# Supplementary note: sequence changes in a minibinder against bacterio-opsin activator

The target was bacterio-opsin activator, a bacterial protein; the sequence used may be one domain of it.

Target sequence: MLKEAEVVEVDTEVIAQKVFLKSIELLGGLKQLTHYRSLTWLPALARAAYAVVLKEMFNKVDDEIAKELGITRQSVRNILQANPEYAKERIKRLRDFMEEEGKTLKGHTAGAIVKLAYSMIEKEA

Starting design, a 66-residue minibinder: SREEELEAFEALGKKIAKIAYEQGITDDYDKIKAAFRARLAKYMKPSPKDEMLIFGYFMDALEDLQ

Co-folded model of the target and the binder:
């Protein structure tokens, strides 16, 4: 109800920030974030958050999303076709994964995490 | 154990990704998924959930190779 009434006025950035922060919570929250020396995976997570929001709330097509985010159509498809169940299975070991040096977050995995986060936000609403 | 299964799924995903990469199957999501399924069938007939996990590892590995 409120969600539907607010869609026209809601900024993409505001929603994407909520999804991104929920994804950070899934990855261990701010405390865990302080344990990493490199945060090169943050842009991958941010791109995934934006892509999912543009698709799910604003009904953008893959080519539009790719252009807006400055990434390839294939990168967008890797994010959007990801299965959030993949994130669920990986999250039990998430802390160990994120503590390893040089780990990067690929679009497919970032997409899975963000889609899980997005579904949790929808459930809370 | 489930942990041992997940390690095996990761190894299989990486193996299949290397084959797809060497065959030049690195773009076009539908072609990538078809190649994955065809190759996976040579090793096992996984449950849908296990296939999803192996595919996740496969995609991670394929993106790493590029």
């Amino acid at each position: 109800m409120l969600k539907e009434a607010e869609v026209v006025e809601v900024d993409t950035e505001v929603i994407a920030q909520k999804v991104f922060l929920k994804s950070i919570e899934l990855l261990g929250g701010l405390k865990q974030l302080t344990h990493y020396r490199s945060l090169t995976w943050l842009p991958a997570l941010a791109r995934a958050a934006y892509a999912v929001v543009l698709k799910e709330m604003f009904n953008k097509v893959d080519d539009e999303i790719a252009k807006e985010l400055g990434i390839t159509r294939q990168s967008v498809r890797n994010i959007l076709q990801a299965n959030p169940e993949y994130a669920k299975e990986r999250i039990k070991r998430l802390r160990d994964f994120m503590e390893e040096e040089g780990k990067t977050l690929k679009g497919h995995t970032a997409g899975a995490i963000v889609k899980l986060a997005y579904s949790m936000i929808e459930k809370e609403a | 154990s489930r942990e041992e299964e997940l390690e095996a799924f990761e190894a299989l995903g990486k193996k299949i990704a290397k084959i797809a990469y060497e065959q030049g199957i690195t773009d076009d999501y539908d072609k990538i998924k078809a190649a994955f399924r065809a190759r996976l069938a040579k090793y096992m007939k996984p449950s849908p959930k296990d296939e999803m996990l192996i595919f996740g590892y496969f995609m991670d590995a394929l993106e790493d190779l590029q």

Nothing here was measured in a laboratory: the structures were computed, and each effect was called from how a structure prediction model rated the interface.

## Helix 2 of the binder, position 30

The first mutant changed aspartate 30 to asparagine, and its predicted affinity was essentially unchanged. The mutation removed a negative charge from helix 2 of the binder while keeping the side chain almost the same size. The model had not settled on a trustworthy arrangement of the starting design against the target, and it did not do so here, so there were no contacts from which to explain the result. The starting design remained the best design so far.

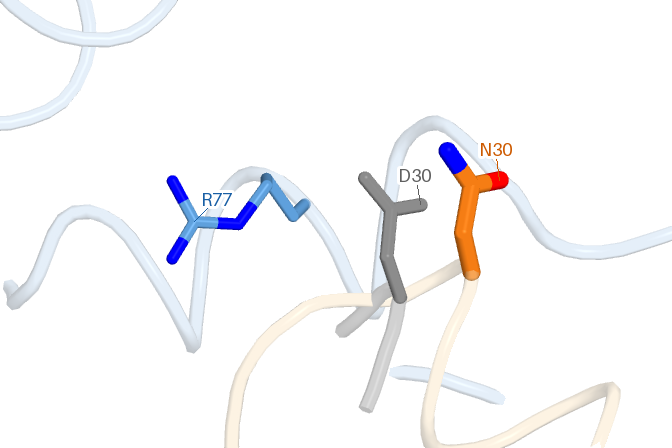
Close-up of aspartate 30 to asparagine near the target's Arg77, with the old side chain in gray, the new one in orange and the target's residue in blue. The close-ups each come from a single predicted structure, whose polar contacts are dashed; the text goes by what most predictions agree on, which may be fewer bonds.

The same residue was next changed from aspartate 30 to glutamate. Again there was no clear predicted effect, positive or negative. This mutation kept the negative charge and lengthened the side chain by one carbon. Neither losing the charge nor extending it had moved the prediction, but with the binder's placement still uncertain, this said little about what position 30 did at the interface. The mutation was not kept.

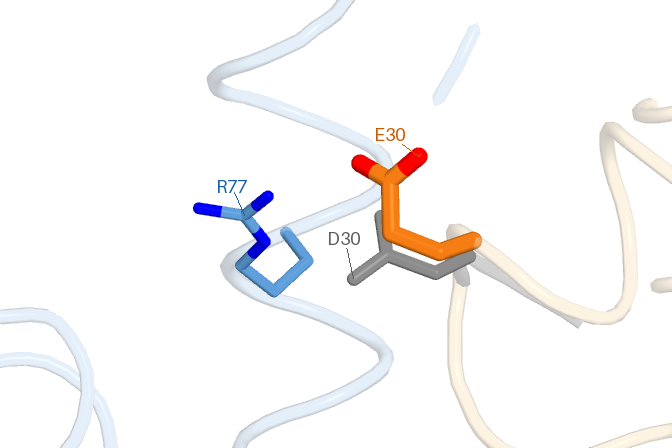
Close-up of aspartate 30 to glutamate near the target's Arg77.

## Helix 3 of the binder, positions 52 to 63

In helix 3 of the binder, leucine 53 to phenylalanine left the mutant level with the best design so far as a predicted binder. Both side chains are hydrophobic; phenylalanine is larger and brings a flat aromatic ring. Without a dependable pose on either side of the change, it could not be said what either side chain touched. Leucine 53 was retained.

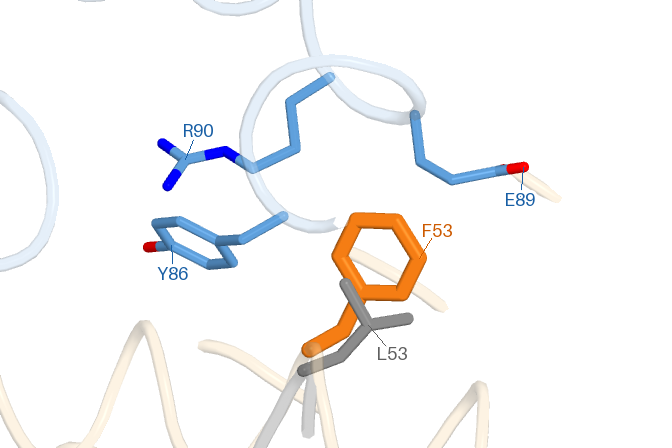
Close-up of leucine 53 to phenylalanine, with the target's Tyr86, Glu89 and Arg90.

One position earlier, methionine 52 was mutated to tyrosine, and predicted affinity decreased. A flexible, hydrophobic chain had been replaced by a rigid ring carrying a hydroxyl group. Possibly the bulkier, stiffer side chain was harder to accommodate, but no reliable contacts were available to test that idea. Methionine 52 stayed in the best design so far.

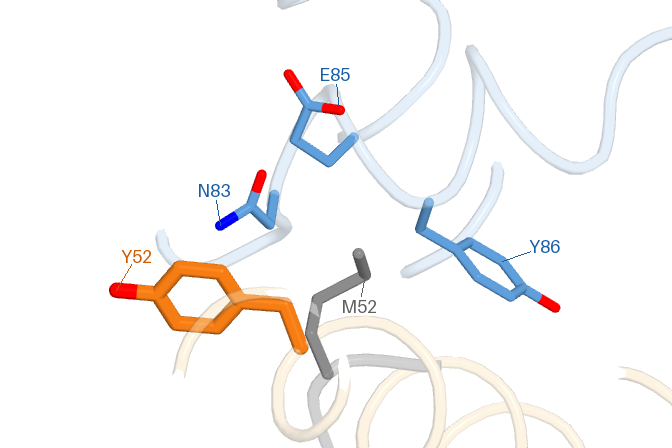
Close-up of methionine 52 to tyrosine, with the target's Asn83, Glu85 and Tyr86.

Phenylalanine 55 to tryptophan also gave a poorer predicted binder. Both residues are aromatic, so the character of the side chain was largely preserved while its size grew. The extra bulk may have been unwelcome in this part of helix 3, although the uncertain pose could not show whether any strain arose against the target or within the binder itself. The mutation was dropped.

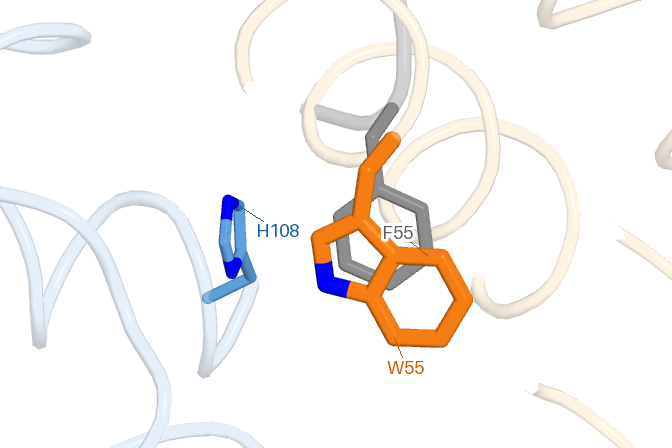
Close-up of phenylalanine 55 to tryptophan, with the target's His108.

Further along the helix, aspartate 60 was changed to serine, and the predicted effect was negative. Serine is small and uncharged, so it offered the target neither a charge nor much surface, which may be why the swap was costly. That remained an inference, since the model gave no firm contacts for either residue. Aspartate 60 was kept.

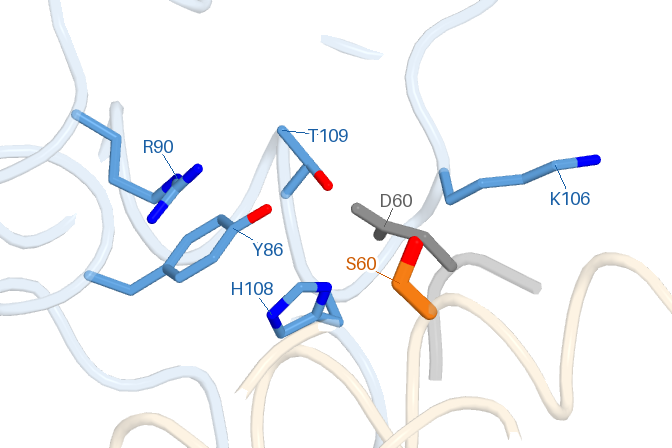
Close-up of aspartate 60 to serine, with the target's Tyr86, Arg90, Lys106, His108 and Thr109.

Position 53 was then revisited with leucine 53 to histidine. This mutant was a poorer predicted binder than the best design so far. Histidine is a polar ring, whereas the phenylalanine tried earlier at this position was hydrophobic and made no clear difference. The comparison suggested that position 53 tolerated a greasy ring better than a polar one, though no contact could be cited in support. Leucine 53 stayed in place.

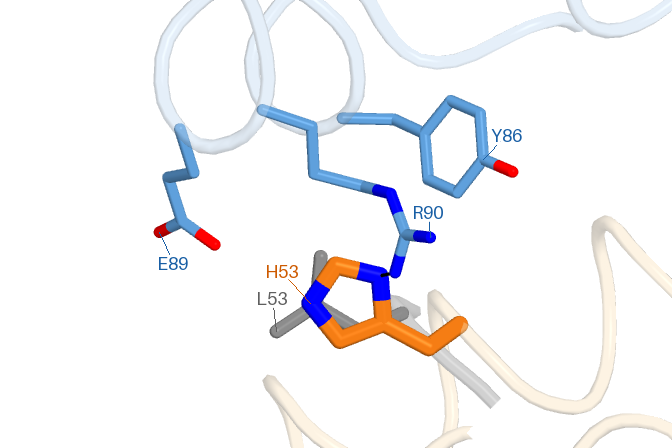
Close-up of leucine 53 to histidine, with the target's Tyr86, Glu89 and Arg90.

Tyrosine 57 to glutamine produced no clear change in predicted affinity. The mutation exchanged a large aromatic side chain for a smaller, neutral one that could still form hydrogen bonds. Since neither version was placed confidently, the contacts did not explain why so marked a change in shape had so little effect. Tyrosine 57 was retained.

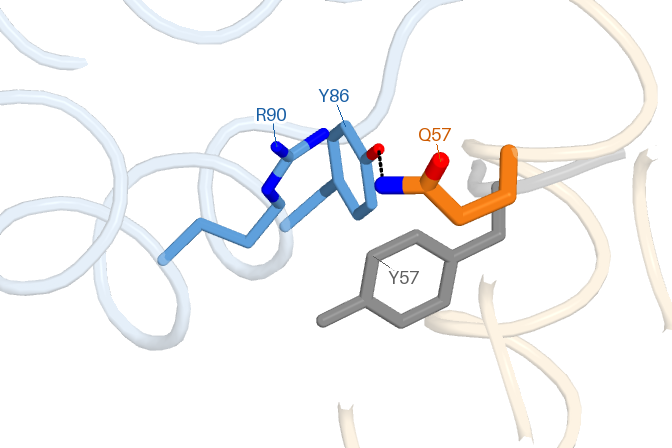
Close-up of tyrosine 57 to glutamine, with the target's Tyr86 and Arg90.

The next mutant combined phenylalanine 55 to glutamate with glutamate 63 to leucine. Its predicted affinity decreased. One mutation put a negative charge where an aromatic ring had been, and the other took a negative charge away, so the pair reversed the chemistry at both sites. Because they were made together and no pose was dependable, the loss could not be assigned to either one. Both were discarded.

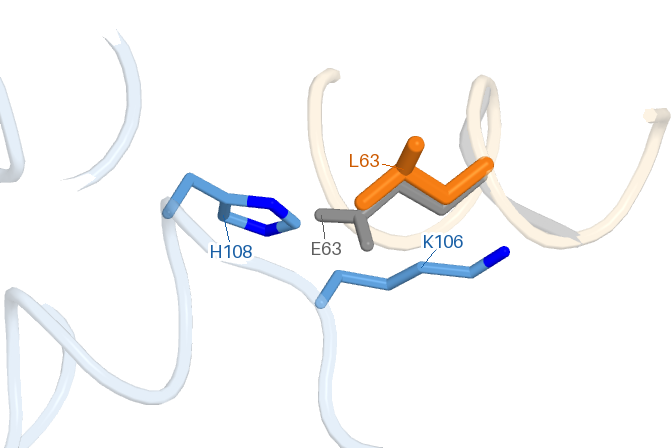
Close-up of glutamate 63 to leucine, with the old binder laid onto the new pose, beside the target's Lys106 and His108.

Another pair followed: leucine 53 to arginine and glutamate 63 to aspartate. Together they left the design about as good a predicted binder as before. The first introduced a long, positively charged side chain; the second kept the negative charge on a side chain shorter by one carbon. A gain from one might have hidden a loss from the other, and there were no reliable contacts to separate them. Neither was carried forward.

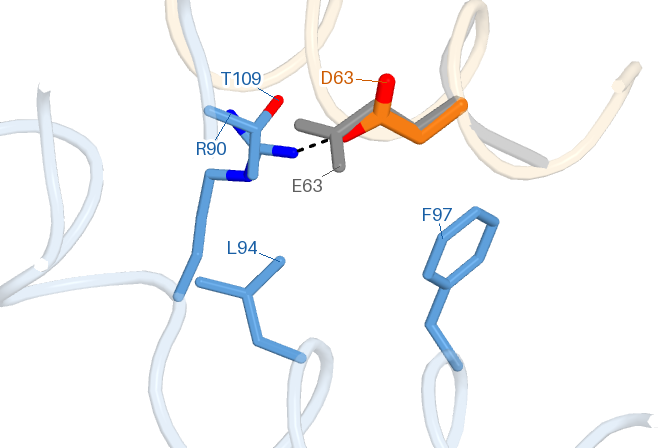
Close-up of glutamate 63 to aspartate, with the old binder laid onto the new pose, beside the target's Arg90, Leu94, Phe97 and Thr109.

## Helix 1 at position 7, with helix 2 at position 30

In helix 1 of the binder, glutamate 7 was mutated to aspartate, and predicted affinity increased. Glutamate 7 had no dependable contact in the previous model. Aspartate 7 was placed in a salt bridge with the target's Arg93. Both residues are negatively charged, so charge alone did not distinguish them; the shorter side chain may simply have suited this spot better. The mutation was carried forward, making this the best design so far.

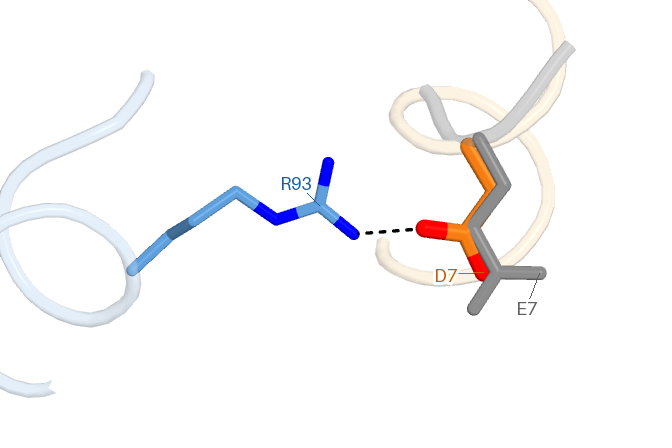
Close-up of glutamate 7 to aspartate, with the target's Arg93.

The following mutant paired aspartate 7 to glutamate, a return to the starting residue, with aspartate 30 to alanine. It was a poorer predicted binder. In the best design so far, Asp7 had bridged to the target's Arg93, while Asp30 had made only slight contact with the target's Arg77. Neither contact could be read with confidence in the mutant. Restoring glutamate undid a change that had helped by itself, which fits the decline, but any share due to alanine 30 was not isolated. Both mutations were rejected.

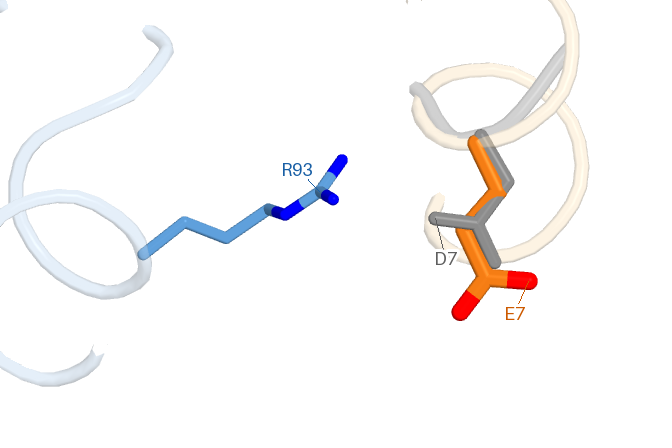
Close-up of aspartate 7 to glutamate, with the target's Arg93.

## Helix 3 and the target's surface from Asn78 to Thr109

Two acidic residues of helix 3 were then changed together: aspartate 60 to glutamate and glutamate 63 to aspartate. The predicted effect was strongly negative. Beforehand, Asp60 had formed a salt bridge with the target's Arg90, hydrogen bonds to Tyr86 and Thr109, and close contacts with Tyr86 and Lys106. Glu63 had lain against Asn78 and Lys106, and its side chain had hydrogen-bonded to the backbone of Gly107 and His108. Afterwards none of this could be placed reliably. Both negative charges had been kept, so side-chain length probably mattered, but the pair did not show at which site. The mutations were not kept.

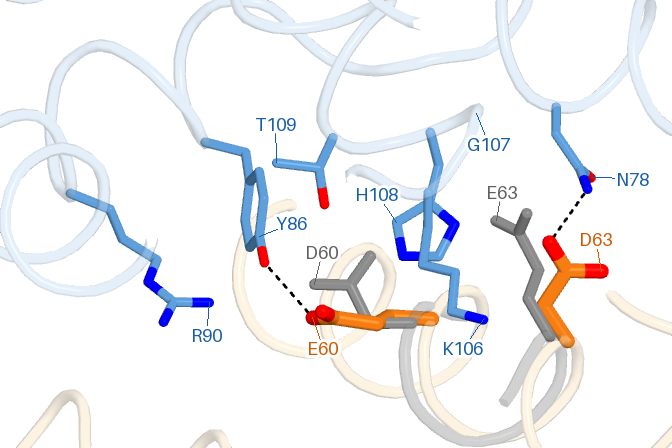
Close-up of aspartate 60 to glutamate and glutamate 63 to aspartate, with the target's Asn78, Tyr86, Arg90, Lys106, Gly107, His108 and Thr109.

Tyrosine 57 to aspartate made the design a far better predicted binder. Tyr57 had hydrogen-bonded to the target's Arg90 and Arg93 and lain against Arg90, while its backbone had bonded to Tyr86. Asp57 instead formed a salt bridge with Arg90 and a side-chain hydrogen bond to Tyr86. A negative charge facing an arginine was the likeliest benefit, and one that the neutral glutamine tried earlier could not supply.

The binding pose also shifted. Glu3 and Asp7 of the binder lost their salt bridges with Arg93, and Leu6 exchanged its contact with Arg93 for a backbone hydrogen bond to Arg90. Thr26 gained a backbone hydrogen bond to Gln74, and Asp60 gained a salt bridge with Lys103. Aspartate 57 was carried forward in the new best design so far.

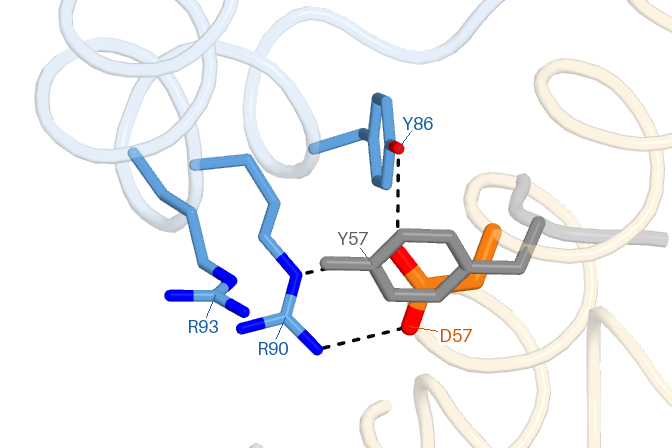
Close-up of tyrosine 57 to aspartate, with the target's Tyr86, Arg90 and Arg93.

A double mutant then combined tyrosine 29 to phenylalanine, in helix 2, with aspartate 60 to tyrosine, in helix 3. Predicted affinity increased. Tyr29 had rested against the target's Arg77 and Gln81; Phe29 touched Gln81 and His108, and its backbone hydrogen-bonded to Gln74. Asp60 gave up its salt bridge with Lys103 and its hydrogen bond to Thr109. In exchange, Tyr60 lay against Leu94, Phe97, Lys103 and Thr109, and its side chain hydrogen-bonded to the backbone of Thr104.

Elsewhere, Glu63 gained a hydrogen bond to Thr109, while backbone hydrogen bonds from Thr26 and Asp28 to Gln74, and from Gly56 to Tyr86, were lost. The new aromatic contact with Leu94 and Phe97 may have outweighed the lost charge pairing, but the two mutations were never tested apart. Both were carried forward.

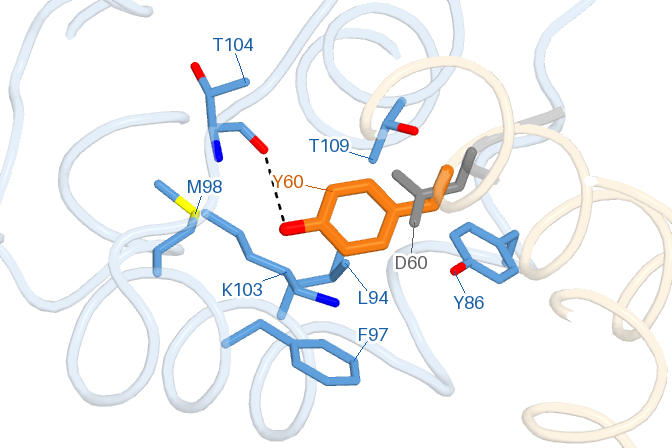
Close-up of aspartate 60 to tyrosine, with the target's Tyr86, Leu94, Phe97, Met98, Lys103, Thr104 and Thr109.

Glutamate 63 was next changed to arginine, and predicted affinity decreased sharply. Glu63 had been heavily engaged: its side chain hydrogen-bonded to Asn78 and Thr109 and to the backbone of His108 and Thr109, it lay against Lys106 and His108, and its own backbone bonded to Lys106. For arginine 63 no reliable contacts remained. Placing a positive charge beside the target's Lys106 would be expected to cause repulsion. The mutation was rejected.

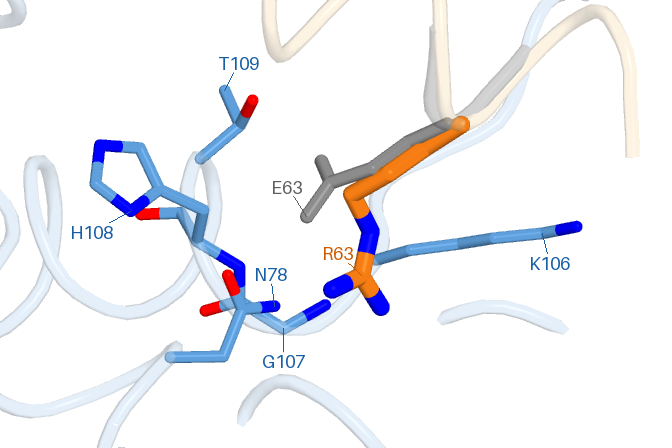
Close-up of glutamate 63 to arginine, with the mutant laid onto the earlier design's pose, beside the target's Asn78, Lys106, Gly107, His108 and Thr109.

The overall best design was therefore the one carrying aspartate 7, phenylalanine 29, aspartate 57 and tyrosine 60. It was a far better predicted binder than the starting design, with a confidently modelled interface.

Final design: SREEELDAFEALGKKIAKIAYEQGITDDFDKIKAAFRARLAKYMKPSPKDEMLIFGDFMYALEDLQ

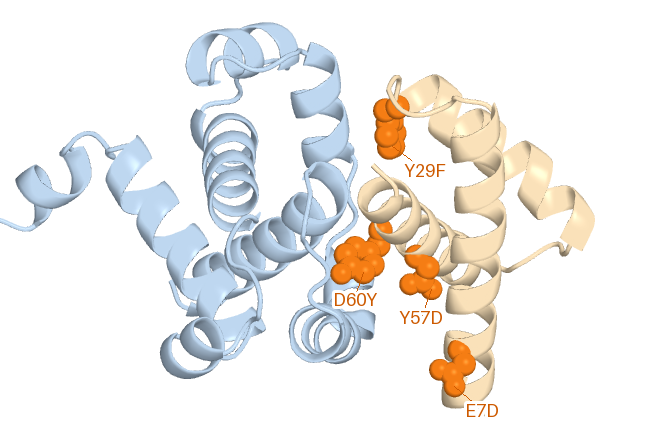
The whole final complex, with the target in pale blue, the binder in pale orange and the side chains that differ from the start shown as orange spheres.

## What this target wants from a binder

The predictions favored a binder whose helix 3 carried most of the interface, with helices 1 and 2 in support. The target's surface was rich in positive charge, and well-placed acids answered it. Aspartate was favored at position 57, where it paired with Arg90. Glutamate was favored at 63, among Asn78, Lys106, His108 and Thr109; arginine there was strongly disfavored, while aspartate and leucine were tried only alongside other mutations. In the final model, Glu10 and Asp30 also paired with Arg93 and Arg77, and Asp64 with Lys103.

Position 60 appeared to want a large aromatic side chain able to reach Leu94 and Phe97, although tyrosine arrived together with phenylalanine 29. Serine was disfavored there. Methionine 52 and leucine 53 supplied hydrophobic contact around Tyr86; tyrosine at 52 and histidine at 53 were best avoided. Tryptophan at 55 was also disfavored, though Phe55 made no listed contact with the target.

Aspartate was preferred to glutamate at position 7, but its bridge to Arg93 was absent from the final model, so its lasting role was unclear. Lys14 sat close to the target's Lys103, a pairing of like charges that general chemistry would advise against, though no replacement was tested.